Scientist: Which surface does this minibinder cover on its target, a probable molybdenum cofactor guanylyltransferase from Verrucomicrobiota?

The target sequence is MNIGAVILAGGRSKRMGRDKAWVEIAGEPLIAHSLRTVRDAGITEIYVSGRAGTDYSSLHCPVLLDRETCSGPLAGIDRGLEMAQAQLVFILAVDLPQMTTEFIRSLVGRCDSLTGVIPKVRGQLEPLAAIYTKRCHYLARECLLRGRLAARDFAEACLHEHAVRIFSVPEKYSPCFENWNTPSDVTNPGN

The starting binder is MLERVLARFSPAQRRAYERVAKMYGEDHVLEAASRVEDGDEQAAAIFRTLLRRVDRFAAEEAQ

This is the structural model for those sequences.
């Protein structure tokens, strides 16, 4: 069973005023860490969904840019599903730095040629740490064309179409899904 | 099973099917149909979803 990956690196933290992908943890940029984790899981067809004007050449990895009229994580998923040659595609956001090679291998083992997998952690779907099939591409395109830009809406469409199944993640693996955040996130007025 | 389903399609449904099969990937459609013959319920759910989309596209064409 052949699997590729897309690392979603195009996000920007307005609270930090800089590109999350290049923030370092333990001396390593988030994007480089994500790449290494995915490579260590045995995935060799890897794309970076990146930002125009950013230099990704040090990663030695193909870079995909969003279509002219699209933005956000779903735009990166759309381009990745379009370009991947593998029938299964692992999507990983750079802001999940605690994702492990072991957990990625576990997700791969839950797929088959027709069906990907979406983790569900504490009752929440995790669409940016999930494996989709190539046929999910048309669902991503439909969501984008209808202005439905949320990755959760895409994930629910995939579930409705039986393109993915849910994996209810054991509590011991919940740390894999902790997002990287800045201290300033604590004072969000929208609470 | 796929051949029997296709044989019953109207011309509009056949055009809709070709569009949907291209969207899903023809190899995926063939694999799903094969697994339905083997009693795979997940593949059956996938195939039913495909058929609903065929009917929807065929109906849109008629309008």
């Amino acid at each position: 069973m052949n699997i590729g990956a897309v690392i979603l690196a195009g996000g920007r933290s307005k609270r930090m005023g800089r590109d999350k992908a290049w923030v370092e943890i333990a001396g390593e940029p988030l994007i480089a860490h994500s790449l290494r984790t995915v490579r260590d899981a045995g995935i060799t067809e890897i794309y970076v969904s990146g930002r125009a004007g950013t230099d990704y050449s040090s990663l030695h990895c193909p870079v995909l840019l969003d279509r002219e009229t699209c933005s956000g994580p779903l735009a990166g998923i759309d381009r990745g599903l379009e370009m991947a040659q593998a029938q299964l595609v692992f999507i990983l956001a750079v802001d999940l730095p605690q994702m492990t090679t072991e957990f990625i291998r576990s997700l791969v083992g839950r797929c088959d040629s027709l069906t990907g997998v979406i983790p569900k952690v504490r009752g929440q779907l995790e669409p940016l740490a999930a494996i989709y099939t190539k046929r999910c591409h048309y669902l991503a395109r439909e969501c984008l064309l209808r202005g439905r830009l949320a990755a959760r809406d895409f994930a629910e469409a995939c579930l409705h179409e039986h393109a993915v199944r849910i994996f209810s993640v054991p509590e011991k693996y919940s740390p894999c899904f902790e997002n990287w955040n800045t201290p300033s996130d604590v004072t969000n007025p929208g609470n | 099973m796929l051949e029997r389903v296709l044989a019953r399609f109207s011309p509009a449904q056949r055009r809709a099917y070709e569009r949907v099969a291209k969207m899903y990937g023809e190899d995926h459609v063939l694999e799903a149909a094969s697994r339905v013959e083997d009693g795979d319920e997940q593949a059956a759910a996938i195939f039913r979803t495909l058929l609903r989309r065929v009917d929807r596209f065929a109906a849109e064409e008629a309008q």

Colleague: It covers the target's loop from D112 to T115, a helical face bearing R135, Y138 and E142, and nearby E161 and H162. All structures and binding outcomes here are computed, not measured.

Scientist: M23, in the binder's second helix, rests against target Y138. In which direction does M23E push predicted binding?

Colleague: Nowhere; it stays about level, so the starting design remains the reference. The glutamate cannot be placed reliably, leaving its contacts uncertain.

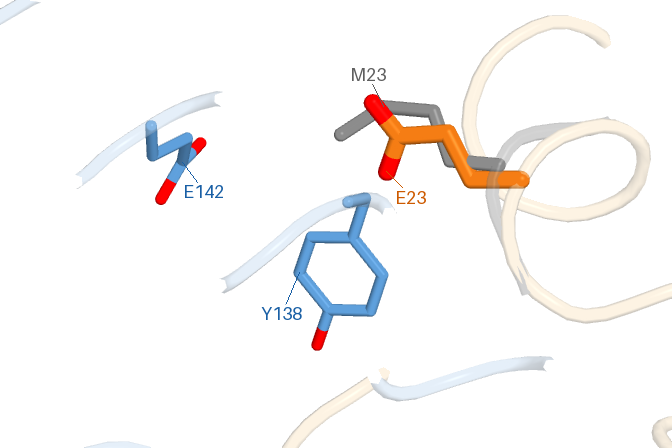
Swap M23E near Y138 and E142, with the old side chain gray, the new one orange and target residues blue. In every panel, a dashed line is a polar contact in that particular model; the text goes by what most predictions agree on, which may be fewer bonds.

Scientist: Binder T49, in the fourth helix, touches target E161. Does predicted binding drop with T49A?

Colleague: No, it holds roughly steady, and the reference stands. The alanine's position is uncertain, but threonine's contact seems dispensable here.

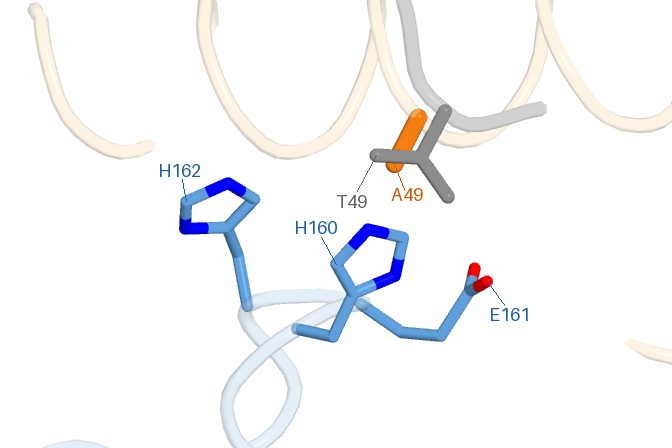
Swap T49A near target H160, E161 and H162.

Scientist: Binder H28, in the third helix, lies against target L114 and R135. Does H28Y favour or disfavour binding?

Colleague: It favours predicted binding and becomes the reference. Tyrosine keeps those contacts and hydrogen-bonds to the L114 backbone, probably thanks to its longer reach. Binder Y24 and T49 also gain hydrogen bonds to R135.

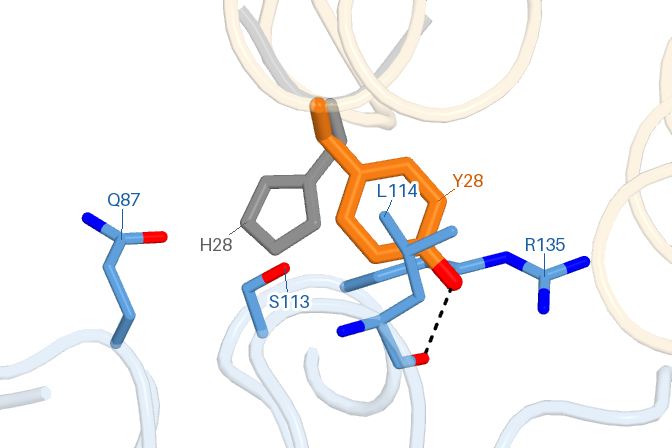
Swap H28Y near target S113, L114 and R135.

Scientist: Binder R35 forms a salt bridge with target D112 and leans on L114. Would R35A leave binding unaffected?

Colleague: No, predicted binding drops sharply. The alanine has no dependable placement, but a methyl group cannot pair with aspartate and offers leucine little surface, which likely explains the loss.

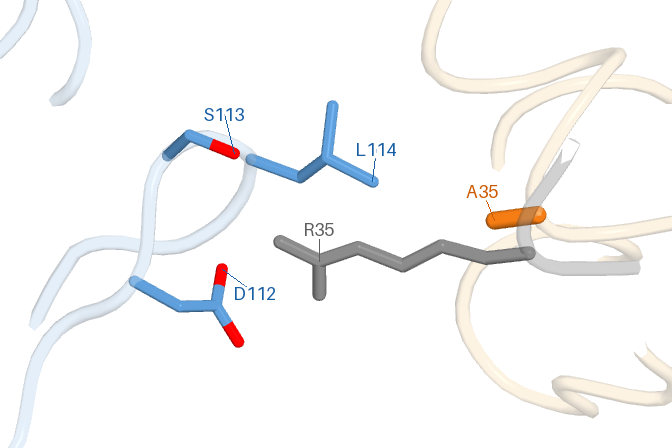
Swap R35A near target D112, S113 and L114.

Scientist: Binder Y24, in the second helix, touches and hydrogen-bonds to target R135 and Y138. How does predicted affinity change with Y24W?

Colleague: It rises, and this mutant becomes the reference. Tryptophan touches both residues and keeps the bond to Y138, although positions 24 and 49 lose their bonds to R135. The broader ring may cover this patch well enough to outweigh that.

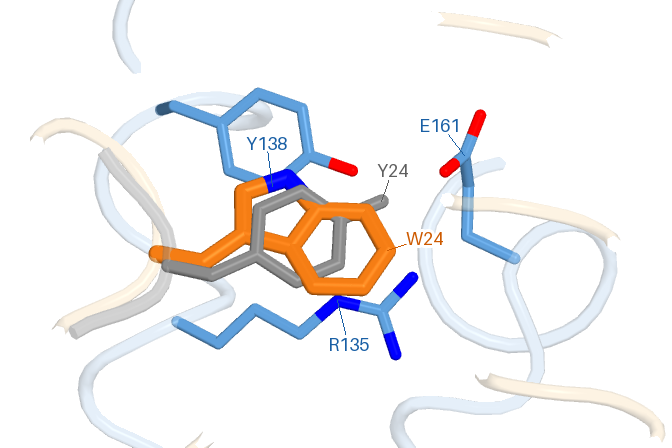
Swap Y24W near target R135, Y138 and E161.

Scientist: Binder Y28 now lies against target L114 and R135, hydrogen-bonding to the former's backbone and to the arginine. Which way does Y28Q push predicted binding?

Colleague: Downward. Glutamine still touches L114 and bonds to target Q87 and the S113 backbone, but leaves R135. Binder Q42 and I46 also lose contact with H162. The new bonds apparently cannot replace the ring's fit.

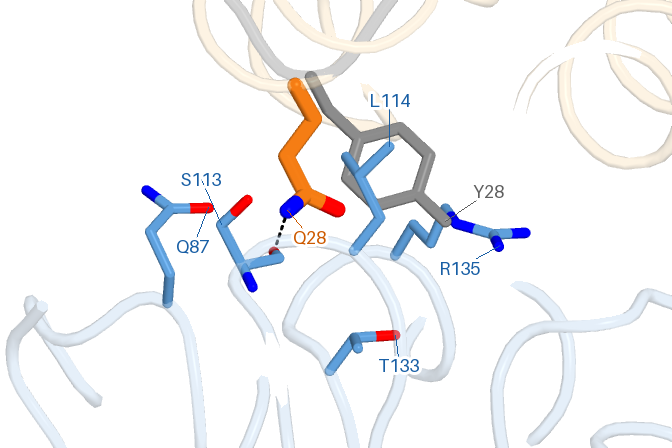
Swap Y28Q near target Q87, S113, L114 and R135.

Scientist: Binder T49 still touches target E161. Judge the T49N mutant: does predicted binding drop?

Colleague: Yes, it drops, even though asparagine hydrogen-bonds to the E161 backbone. Since alanine was tolerated earlier, the trouble may be fitting a larger polar group here and stripping away its water.

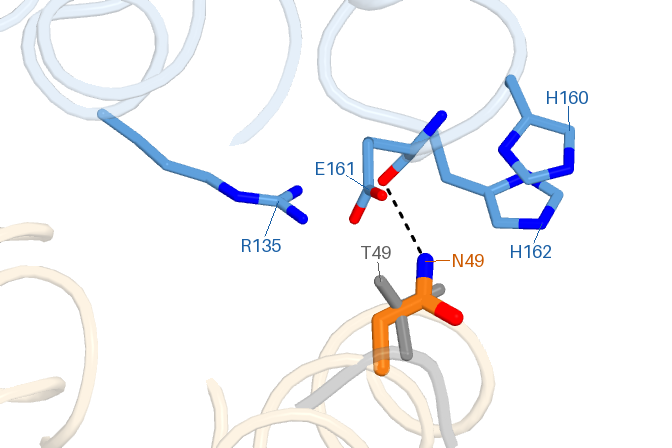
Swap T49N near target R135, E161 and H162.

Scientist: Binder A45, in the fourth helix, touches target H162. Is A45K favourable or unfavourable?

Colleague: Favourable in the prediction, so it joins the reference. Lysine touches the same histidine, with no new salt bridge. Its long chain may cover more of the ring, but the contacts alone don't settle that.

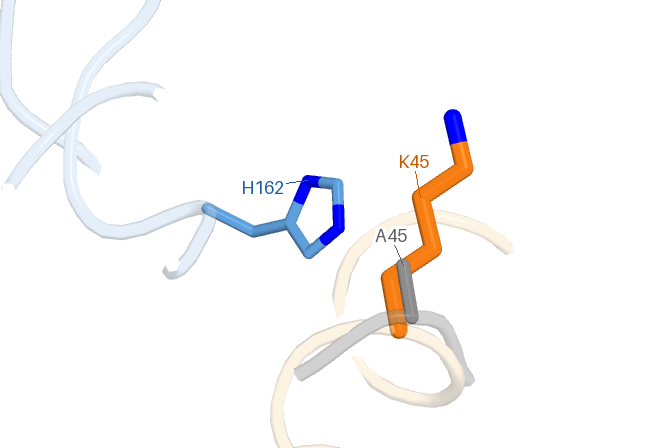
Swap A45K beside target H162.

Scientist: Back to binder Y28, with its packing and hydrogen bonds at target L114 and R135. Is it true that Y28R leaves binding unaffected?

Colleague: No, predicted binding falls steeply. The new arginine cannot be positioned with confidence. Plausibly, losing the ring and bringing a positive charge near R135 both hurt.

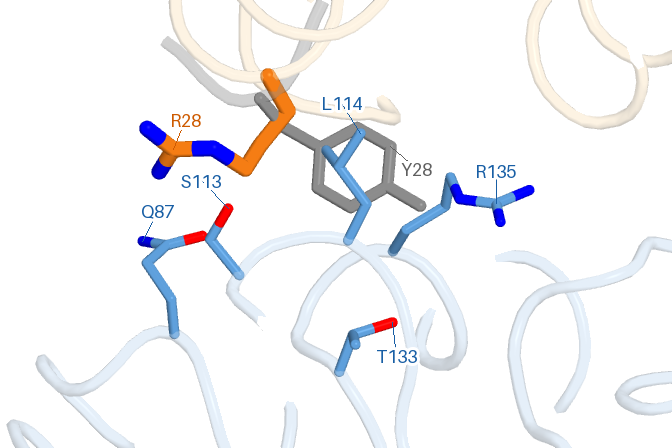
Swap Y28R near target L114, T133 and R135.

Scientist: Binder W24 lies against target R135 and Y138, hydrogen-bonding to the latter. Describe the change in predicted affinity with W24V.

Colleague: It falls a long way. Valine touches Y138 and has a backbone hydrogen bond with R135, but the packing against that arginine disappears, as does binder Y28's bond to it. Valine is probably too small to span the patch.

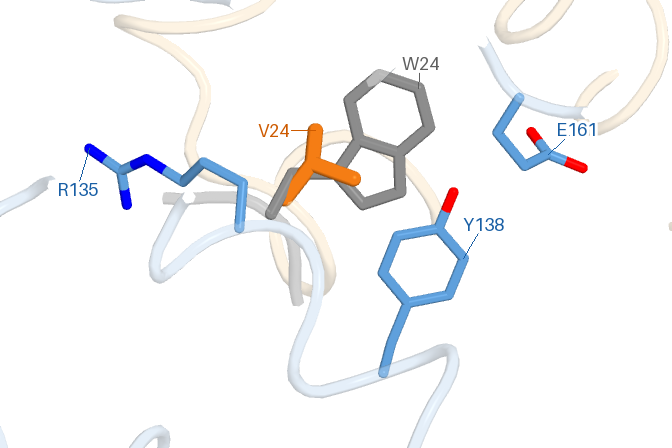
Swap W24V near target R135, Y138 and E161.

Scientist: Binder I46, in the fourth helix, sits against target L114 and H162. Where does I46Q send predicted binding?

Colleague: Far downward. Glutamine hydrogen-bonds to T115 and the backbones of L114 and H162, and still touches the histidine, but gives up the packing against leucine. Binder R35 gains a bond to S113, while Y28 loses its bond to R135. This spot seems to value nonpolar contact above extra hydrogen bonds.

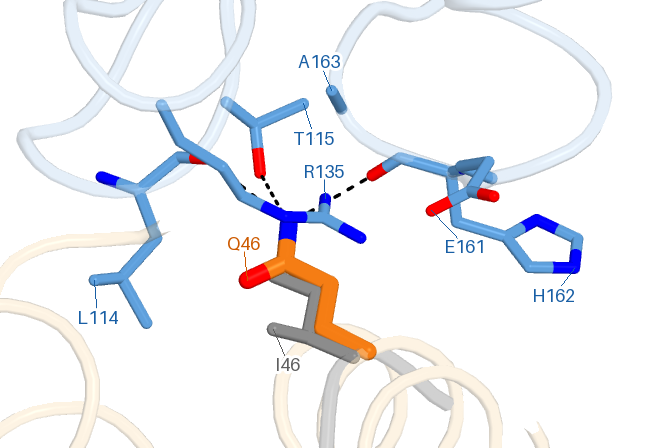
Swap I46Q near target L114, T115 and H162.

Scientist: Binder M23 still rests on target Y138. With Y28, W24 and K45 in place, does M23E lower predicted binding?

Colleague: No, it climbs, and this mutant becomes the reference. Glutamate touches Y138, while binder W24 loses its hydrogen bond to that residue and binder R53 its salt bridge to E161. Those contacts don't explain the gain. The same swap was neutral earlier, so its value appears to depend on the surrounding residues.

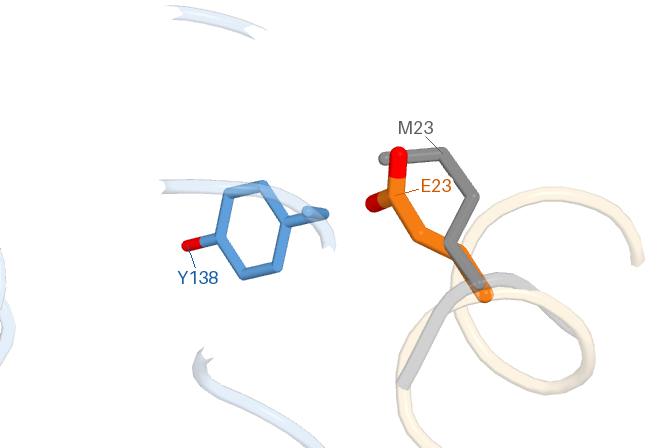
Swap M23E beside target Y138.

Scientist: Binder A62, near the end of the fourth helix, makes no lasting target contact. Does A62E favour or disfavour binding?

Colleague: Neither, in the prediction, so the reference is unchanged. Glutamate also stays clear of the target, presumably too distant to matter.

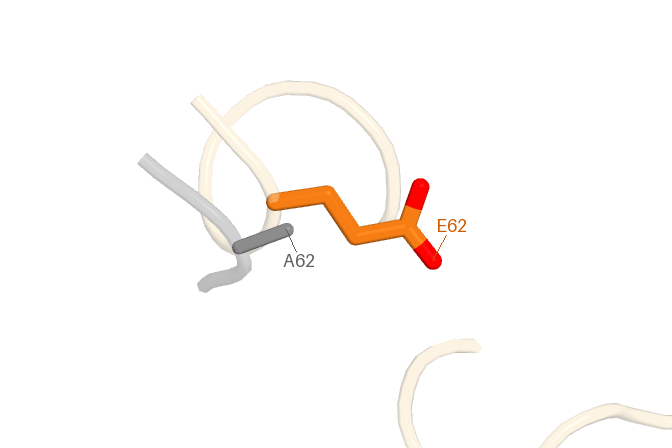
Swap A62E, with no target residue close enough to be drawn.

Scientist: Binder R53 lies against target Y138 and forms a salt bridge with E142. Would binding be unaffected by R53F?

Colleague: No, predicted binding drops heavily. Phenylalanine keeps the Y138 contact but cannot pair with E142, and binder I46 loses touch with H162. Binder R52 and R56 pick up salt bridges to E161 and E142 respectively, yet apparently cannot replace an arginine that supplies both packing and charge.

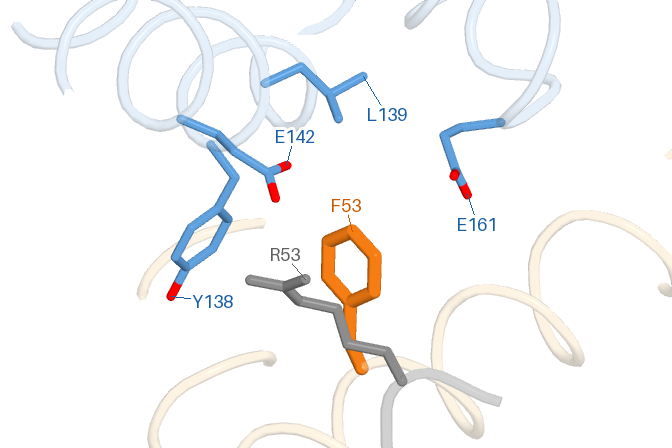
Swap R53F near target Y138, E142 and E161.

Scientist: Binder W24 still touches target R135 and Y138. What happens to predicted affinity with W24M?

Colleague: It falls greatly. Methionine touches the same residues, so the contacts alone don't explain it. Taken with tyrosine and valine, this suggests the site prefers a broad, rigid ring.

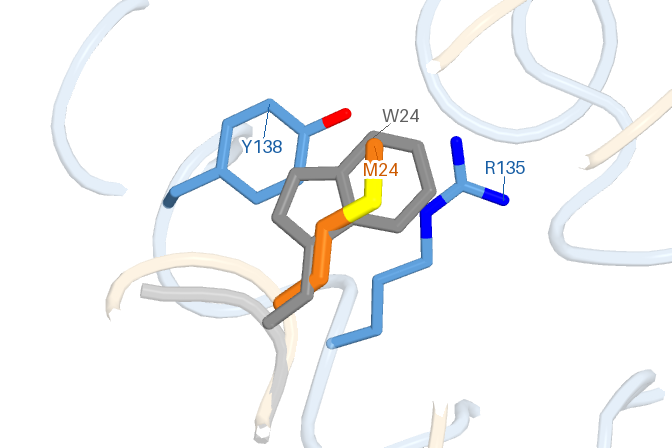
Swap W24M near target R135 and Y138.

Scientist: Which design comes out best overall?

Colleague: The one carrying M23E+Y24W+H28Y+A45K, which has a confidently modelled interface and is predicted to bind far better than the start.

Its sequence is MLERVLARFSPAQRRAYERVAKEWGEDYVLEAASRVEDGDEQAAKIFRTLLRRVDRFAAEEAQ

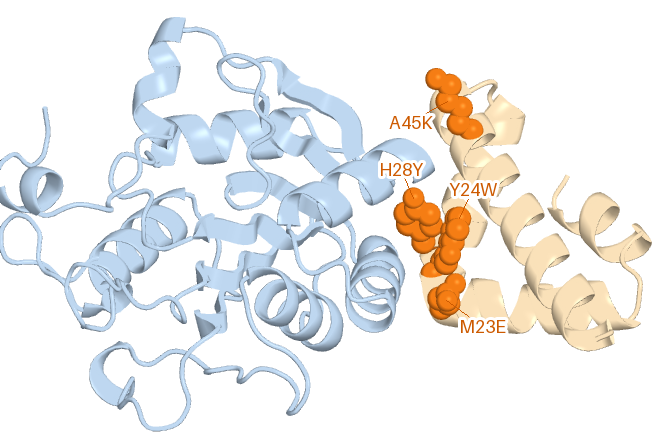
The final complex, with the target pale blue, the binder pale orange and side chains that differ from the start as orange spheres.

Scientist: So what does this target want from a binder?

Colleague: The predictions favour aromatic rings around target R135: tryptophan at binder position 24, also covering Y138, and tyrosine at 28, reaching the L114 backbone. They favour nonpolar isoleucine at 46, against L114 and H162, and arginines at 35 and 53, paired with D112 and E142. Lysine at 45 helps, as does glutamate at 23 once the other swaps are present, though the reasons are less clear.

They disfavour giving up either ring or either arginine, and putting an amide at 46 or 49, where small side chains suffice only for the latter as far as these mutants show. Extra hydrogen bonds are not predicted to pay when they cost good packing.